Side-chain recognition between a nanobody and a DUF3194 domain

The surface covered by the nanobody combines an exposed β-strand edge with the face of a neighboring helix, where hydrophobic side chains lie among glutamates. It belongs to a DUF3194 domain-containing protein from unclassified Candidatus Bathyarchaeota. Nothing here is measured: all structures and effects on binding are computed.

Target sequence: MGRPSVPVSSMTYEAIEELCERAEEAARRYILARVPRRSITDLTITVDAEETEDGDLNVNVDVEVKLSPTMRNFDVEGLVNEAVEASFKAVEDYLGKT

Starting nanobody sequence: QVQLVESGGGLVQPGGSLRLSCAASGSISDAKRVGWYRQAPGEQRESVASMANYRILMYADSVKGRFTISRDNAKNTVALQMNSLKPEDTAVYYCHARIRSGDDLEDYWGQGTQVTVSS

Here is the predicted structure of the unmutated complex.
């Protein structure tokens, strides 16, 4: 048999906090690499983590981006979607290092 | 090579529920991540829900509290329970898995299943 799985409920507050910070940073880095900073009028990234009664960890990613009017034809929805995916990959990468 | 097949899509009224299932032809027990994506006509594919380490469940804010990703005890099926469905949830939903192949991670996608939320 392989190694027993580690329950999520055993993660420290510090580990959960780092996971959320990495996810937020990944989303932010993704956005800043694709649009000029001067074109961003609002950038809010929130990553929440909450333990469920079953011992799972629910991680919710919210990315809000507003760009200047000169960018109104830019696909902001697409940018947001890819930033969320970057957060998901960052969580995956964090967990793979342990 | 792994093949993913989605099922469970359909037509539902706003406020209704659907459960999507994804069956894998090969083992996905070692997948780094499994999840669900969706794409509406004329839009880019977007991340909906993803599972890493069996117990880390990640969600886009648009589905927070309404959708739940889970894994079957058989380890080769992934499910998405969709509650409180809204017209904006209308899309083709794709099952996804990221699996290590040698030194690389590879992405596998299903063919998609249509979900239509309309009164």

Numbering is sequential along each chain rather than by an antibody scheme. The nanobody's CDR2 pairs backbone to backbone with the target strand at Leu57, Val59 and Val61, while CDR1, CDR3 and framework side chains meet the helix around Glu85, Phe88 and Glu92. All mutations are in the binder, and each mutant is made from and compared with the current lead, initially the starting sequence.

1. R55D+Y59R is predicted to be strongly unfavorable for binding. In CDR2, Arg55 touches target Val8 and pairs with the backbone of target Leu57, while Tyr59 pairs with target Val59 and Val61. The mutant has no reliable bound geometry. An aspartate near target Asp54 and Asp56 may be repelled, but either mutation could be responsible.

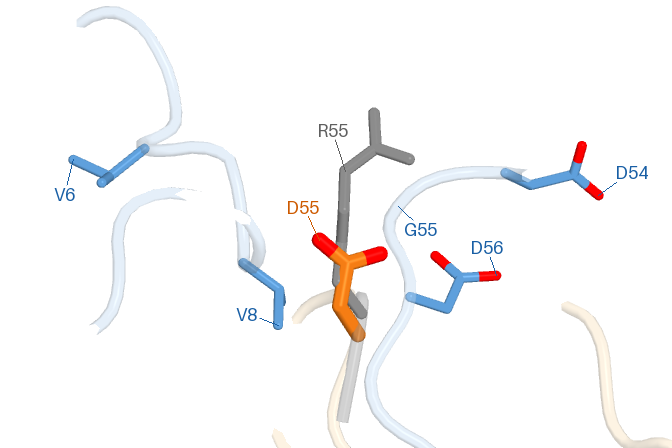
R55D, laid onto the earlier design's pose near target Val8, Asp54 and Asp56, with the old side chain gray, the new one orange and target residues blue. Dashes in these pictures mark polar contacts in a single prediction; the text goes by what most predictions agree on, which may be fewer bonds.

2. What is modeled next is S101R, and it appears to leave binding essentially unaffected. Neither serine nor arginine at this CDR3 position makes a lasting contact with the target, so the added charge presumably finds no partner. Ser101 stays.

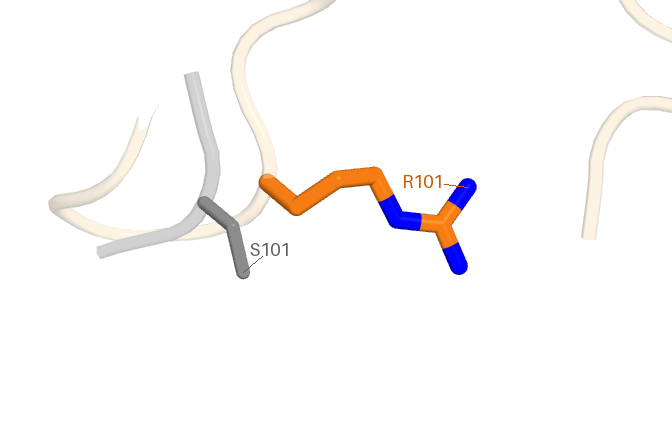
S101R, with no target residue close enough to be drawn.

3. R33D+L57I is a large predicted regression from the current lead. Arg33 in CDR1 forms salt bridges with target Glu85 and Glu92, and binder Leu57 lies in the paired strand against target Asp56. No dependable complex emerges. Placing a carboxylate between the glutamates is the likelier cause, although it is not tested alone.

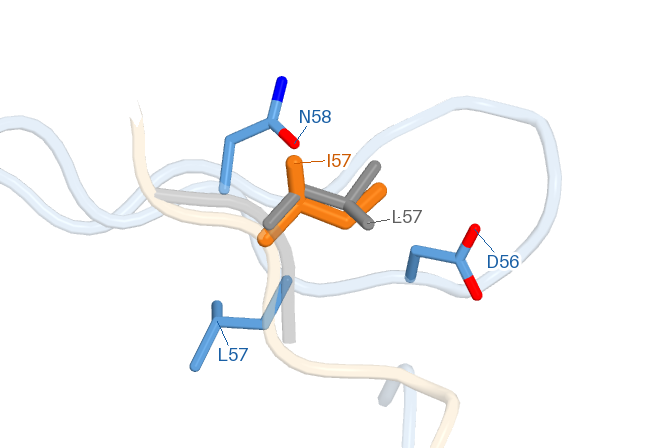
L57I beside target Asp56, Leu57 and Asn58.

4. S50Y+Y59F is computed to be highly unfavorable for binding, and the mutant's placement is uncertain. The small Ser50 of CDR2 sits against target Phe88, where a tyrosine ring may not fit. The simultaneous loss of the binder's Tyr59 hydroxyl could also contribute.

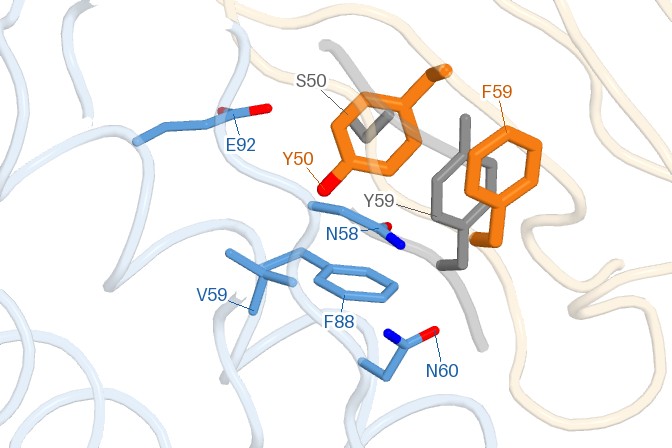
Y59F and S50Y among target Asn58, Val59, Asn60, Phe88 and Glu92.

5. Modeling R33Y+L105F suggests severely impaired binding, with no convincing docked arrangement. Tyrosine cannot reproduce the salt bridges from Arg33 to target Glu85 and Glu92. Leu105 in CDR3 only grazes that same Glu92, so the lost charge seems the more probable explanation.

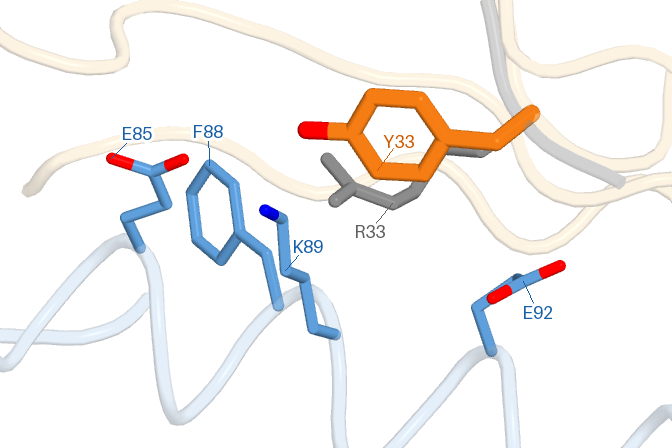
R33Y with target Glu85, Phe88, Lys89 and Glu92.

6. L57R is a predicted improvement on the current lead. Like the leucine, the arginine rests against target Asp56 and keeps the backbone hydrogen bonds to target Leu57 and Val59, but it also forms a salt bridge with the aspartate. A charged partner appears to suit this acidic neighbor better than a hydrocarbon does. The mutant becomes the lead.

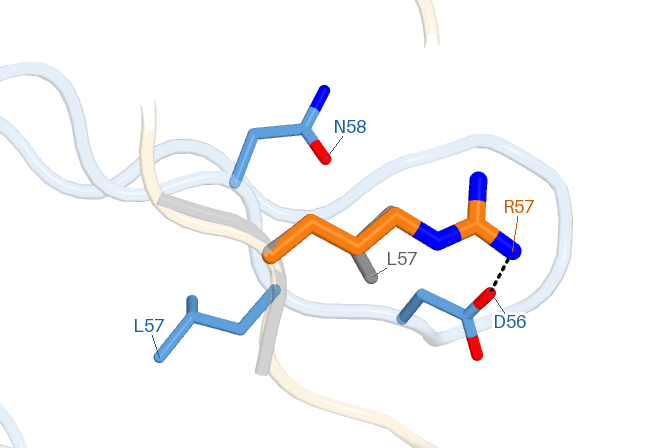
L57R beside target Asp56, Leu57 and Asn58.

7. R57Y+M58I is expected to be very unfavorable for binding and yields no trustworthy complex. Tyrosine forfeits the new salt bridge to target Asp56. In CDR2, Met58 lies against target Phe88 and Val91, and a shorter, β-branched isoleucine may fill that space poorly.

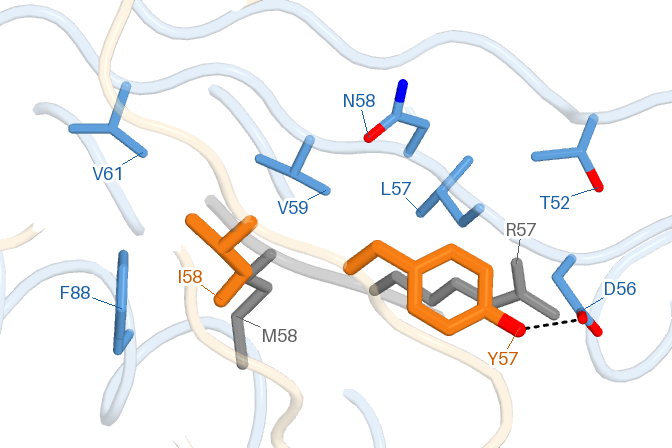
R57Y and M58I with target Asp56, Val59, Val61 and Phe88.

8. The mutant modeled here is I56L+R57K, and it appears to weaken binding greatly. In CDR2, Ile56 contacts target Leu57 and Leu95, while Arg57 bridges to target Asp56. Both mutations preserve chemical class, yet no well-defined binding mode remains. Side-chain shape may matter, but the contacts do not settle the cause.

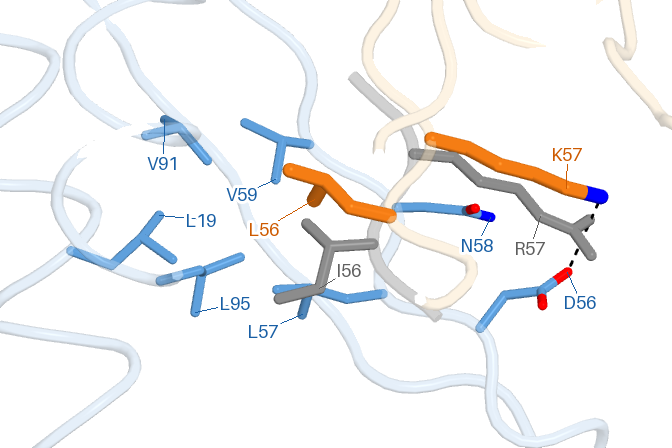
I56L and R57K with target Asp56, Leu57, Val91 and Leu95.

9. With R33N+R98N, predicted binding falls far below that of the current lead. Arg33 and the CDR3 residue Arg98 both form salt bridges with target Glu92, and Arg33 also reaches target Glu85. Short, neutral asparagines can replace none of these, which plausibly explains why the mutant finds no secure position.

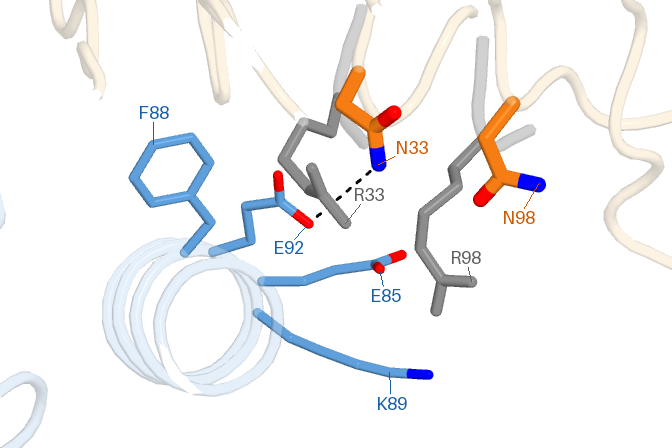
R33N and R98N facing target Glu85, Phe88, Lys89 and Glu92.

10. Y59T+L105I is predicted to be markedly unfavorable for binding. Thr59 keeps the strand pairing and trades the tyrosine's contact with target Asn58 for a hydrogen bond to target Asn60. Ile105 loses the leucine's faint contact with target Glu92. These modest shifts do not readily explain so large a penalty.

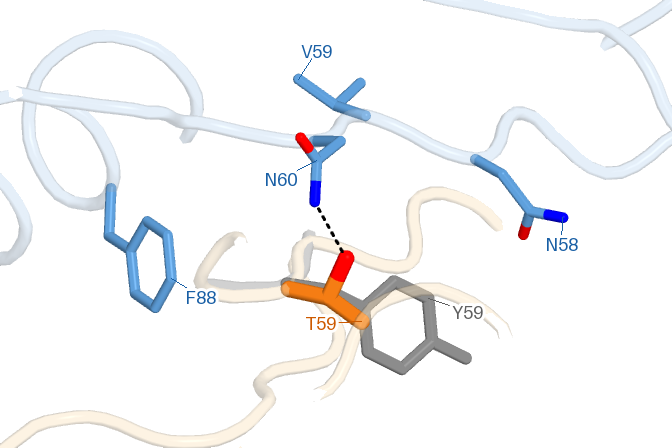
Y59T beside target Asn58, Val59, Asn60 and Phe88.

11. In the model, R55K+Y59E appears to impair binding severely. In the lead, Arg55 forms a salt bridge with target Asp56 and a hydrogen bond to the backbone of target Asp54; lysine loses both and lies against target Val8. Glu59 gains hydrogen bonds to target Asn58 and Asn60, and the strand stays paired. The new bonds apparently cannot offset losing the guanidinium, the aromatic ring, or both.

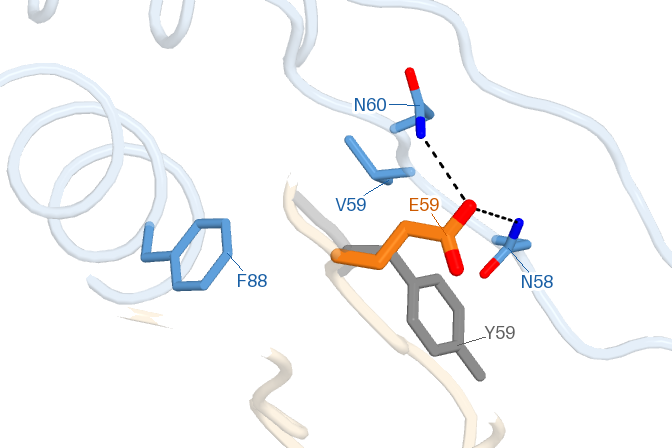
Y59E beside target Asn58, Val59, Asn60 and Phe88.

12. S29A+Y54D marks a computed advance on the current lead. Position 29 in CDR1 has no persistent target contact before or after. In CDR2, Tyr54 has none either, and its aspartate replacement only brushes target Asp56. The contacts do not explain the gain, and both mutations are carried forward.

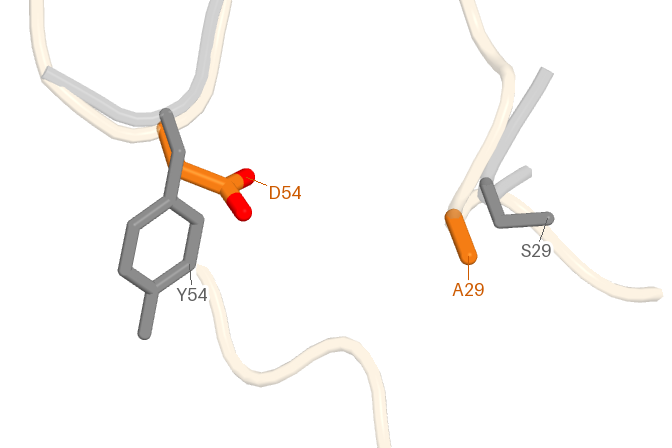
Y54D and S29A, with no target residue close enough to be drawn.

13. R33K is predicted to be strongly unfavorable for binding. Lysine still touches target Glu92 but loses the salt bridges to it and to target Glu85. Binder Ala52 gains a contact with that Glu92, while binder Arg98 loses its close packing there. Positive charge alone is insufficient; the reach and forked shape of arginine probably let it span both carboxylates.

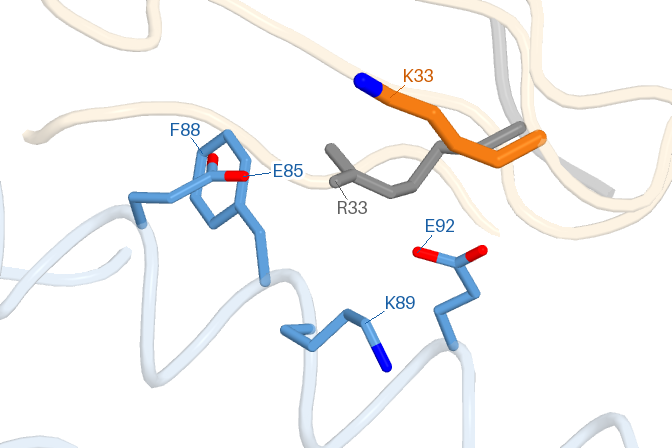
R33K with target Glu85, Phe88, Lys89 and Glu92.

14. When N53S+R98V is modeled, it appears to impair binding. Position 53 in CDR2 skims target Leu95 as either residue. Valine at 98 gives up both the packing and the salt bridge with target Glu92, the probable source of the loss. A hydrogen bond from framework Asp61 to target Asn60 also disappears.

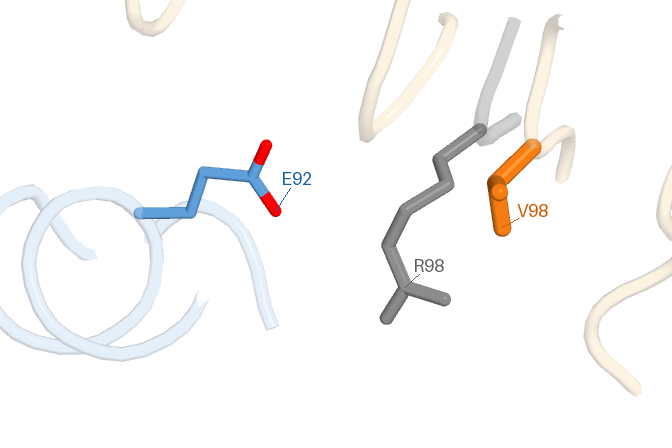
R98V near target Glu92.

15. R98Y is a steep predicted regression from the current lead. Tyrosine retains contact with target Glu92 but cannot form the salt bridge, and binder Asp61 again loses its bond to target Asn60. This single mutation suggests that contact without charge is inadequate here, though it leaves open why the preceding valine mutant suffers less.

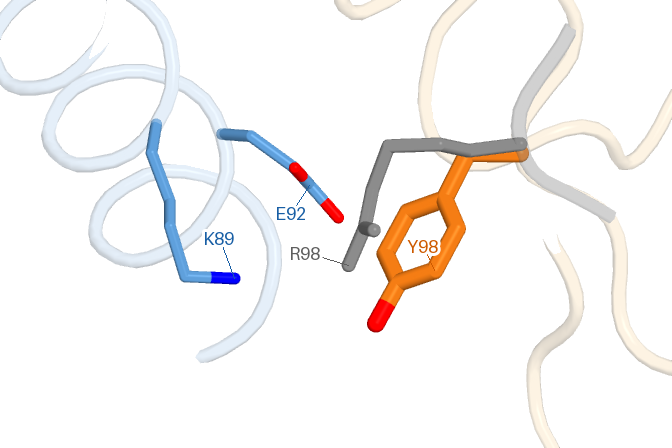
R98Y near target Lys89 and Glu92.

16. M58W+Y59F is computed to be very unfavorable for binding, and no credible complex forms. Met58 nestles among target Val59, Phe88 and Val91, a space that may be too tight for a rigid indole. Tyr59, which lies against target Asn58, also loses its hydroxyl, so the effects cannot be separated.

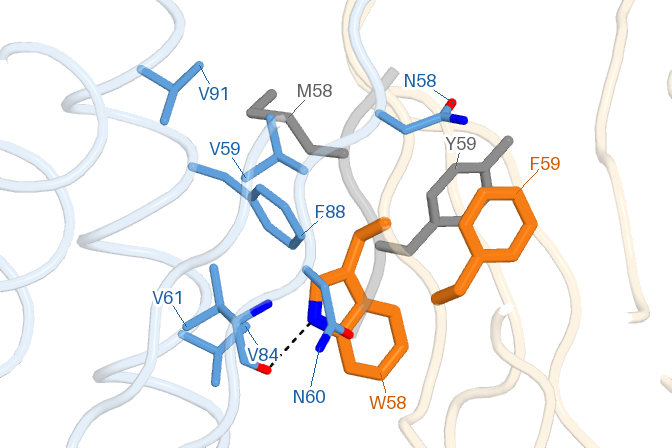
M58W and Y59F with target Asn58, Val59, Val61, Phe88 and Val91.

17. The case modeled here is A52Y+L105D, and it appears to enhance binding. Ala52 in CDR2 scarcely reaches target Val91, Glu92 and Leu95, whereas tyrosine lies firmly against them and hydrogen-bonds to the backbone of target Phe88. Elsewhere, binder Lys32 gains a salt bridge to target Glu92, Arg55 bonds to the backbone of target Gly55, and Met58 reaches target Val61. Asp105 brings a like charge near target Glu92, so the tyrosine is the more plausible contributor, though neither is isolated. Both are retained.

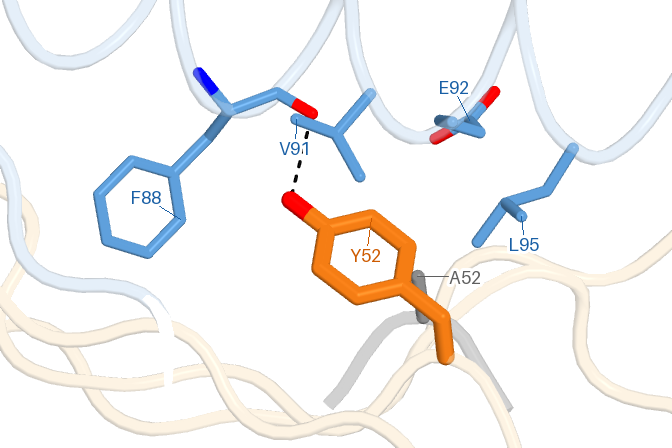
A52Y with target Phe88, Val91, Glu92 and Leu95.

18. R57S+M58L is a predicted step down from the current lead. Serine preserves the strand pairing but not the salt bridge to target Asp56. Leucine still meets target Val59, Phe88 and Val91 but misses Val61 and Ser87, and framework Lys64 loses its salt bridge to target Asp48. Any of these losses may contribute.

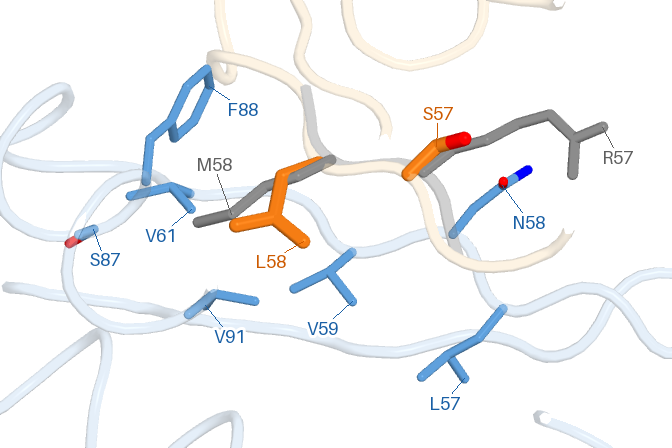
M58L and R57S with target Leu57, Val59, Val61, Ser87, Phe88 and Val91.

The best design overall is mutant 17, which carries S29A+A52Y+Y54D+L57R+L105D. It is predicted to bind far better than the starting nanobody, with a confidently modeled interface.

Final nanobody sequence: QVQLVESGGGLVQPGGSLRLSCAASGSIADAKRVGWYRQAPGEQRESVASMYNDRIRMYADSVKGRFTISRDNAKNTVALQMNSLKPEDTAVYYCHARIRSGDDDEDYWGQGTQVTVSS

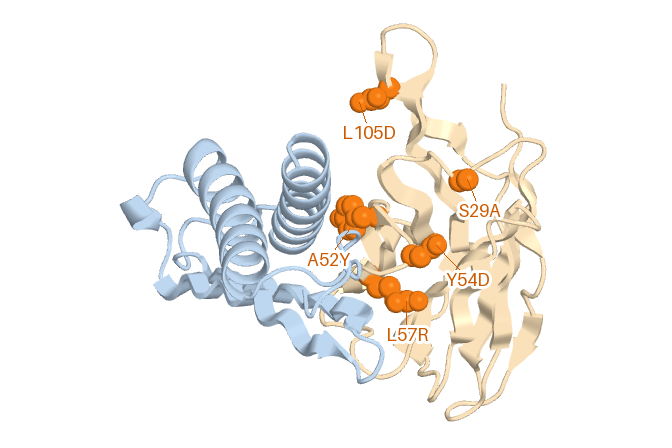
The whole final complex, with the target pale blue, the binder pale orange and side chains that differ from the start as orange spheres.

Against this target, the predictions favor a paired CDR2 strand and a hydrophobic center bordered by positive charge. The clearest preferences, each isolated by a single mutation, are for arginine at binder position 33 facing target Glu85 and Glu92, at 98 facing Glu92, and at 57 facing Asp56. Framework Tyr37 and Ser47 supply further hydrogen bonds to target Glu85.

Evidence for the remaining positions comes from paired mutations and is less certain. Along the target helix, the models favor a small Ser50 against Phe88, a flexible Met58 reaching from that ring to the target strand, an aromatic Tyr52 over Val91 and Leu95, and a branched Ile56 beside Leu95. Binder Arg55 and Tyr59 are best kept, since every mutant replacing either fares much worse. The predictions disfavor neutral or acidic replacements for the interface arginines, bulky rings at 50 or 58, and lysine as a stand-in for arginine, most clearly at 33.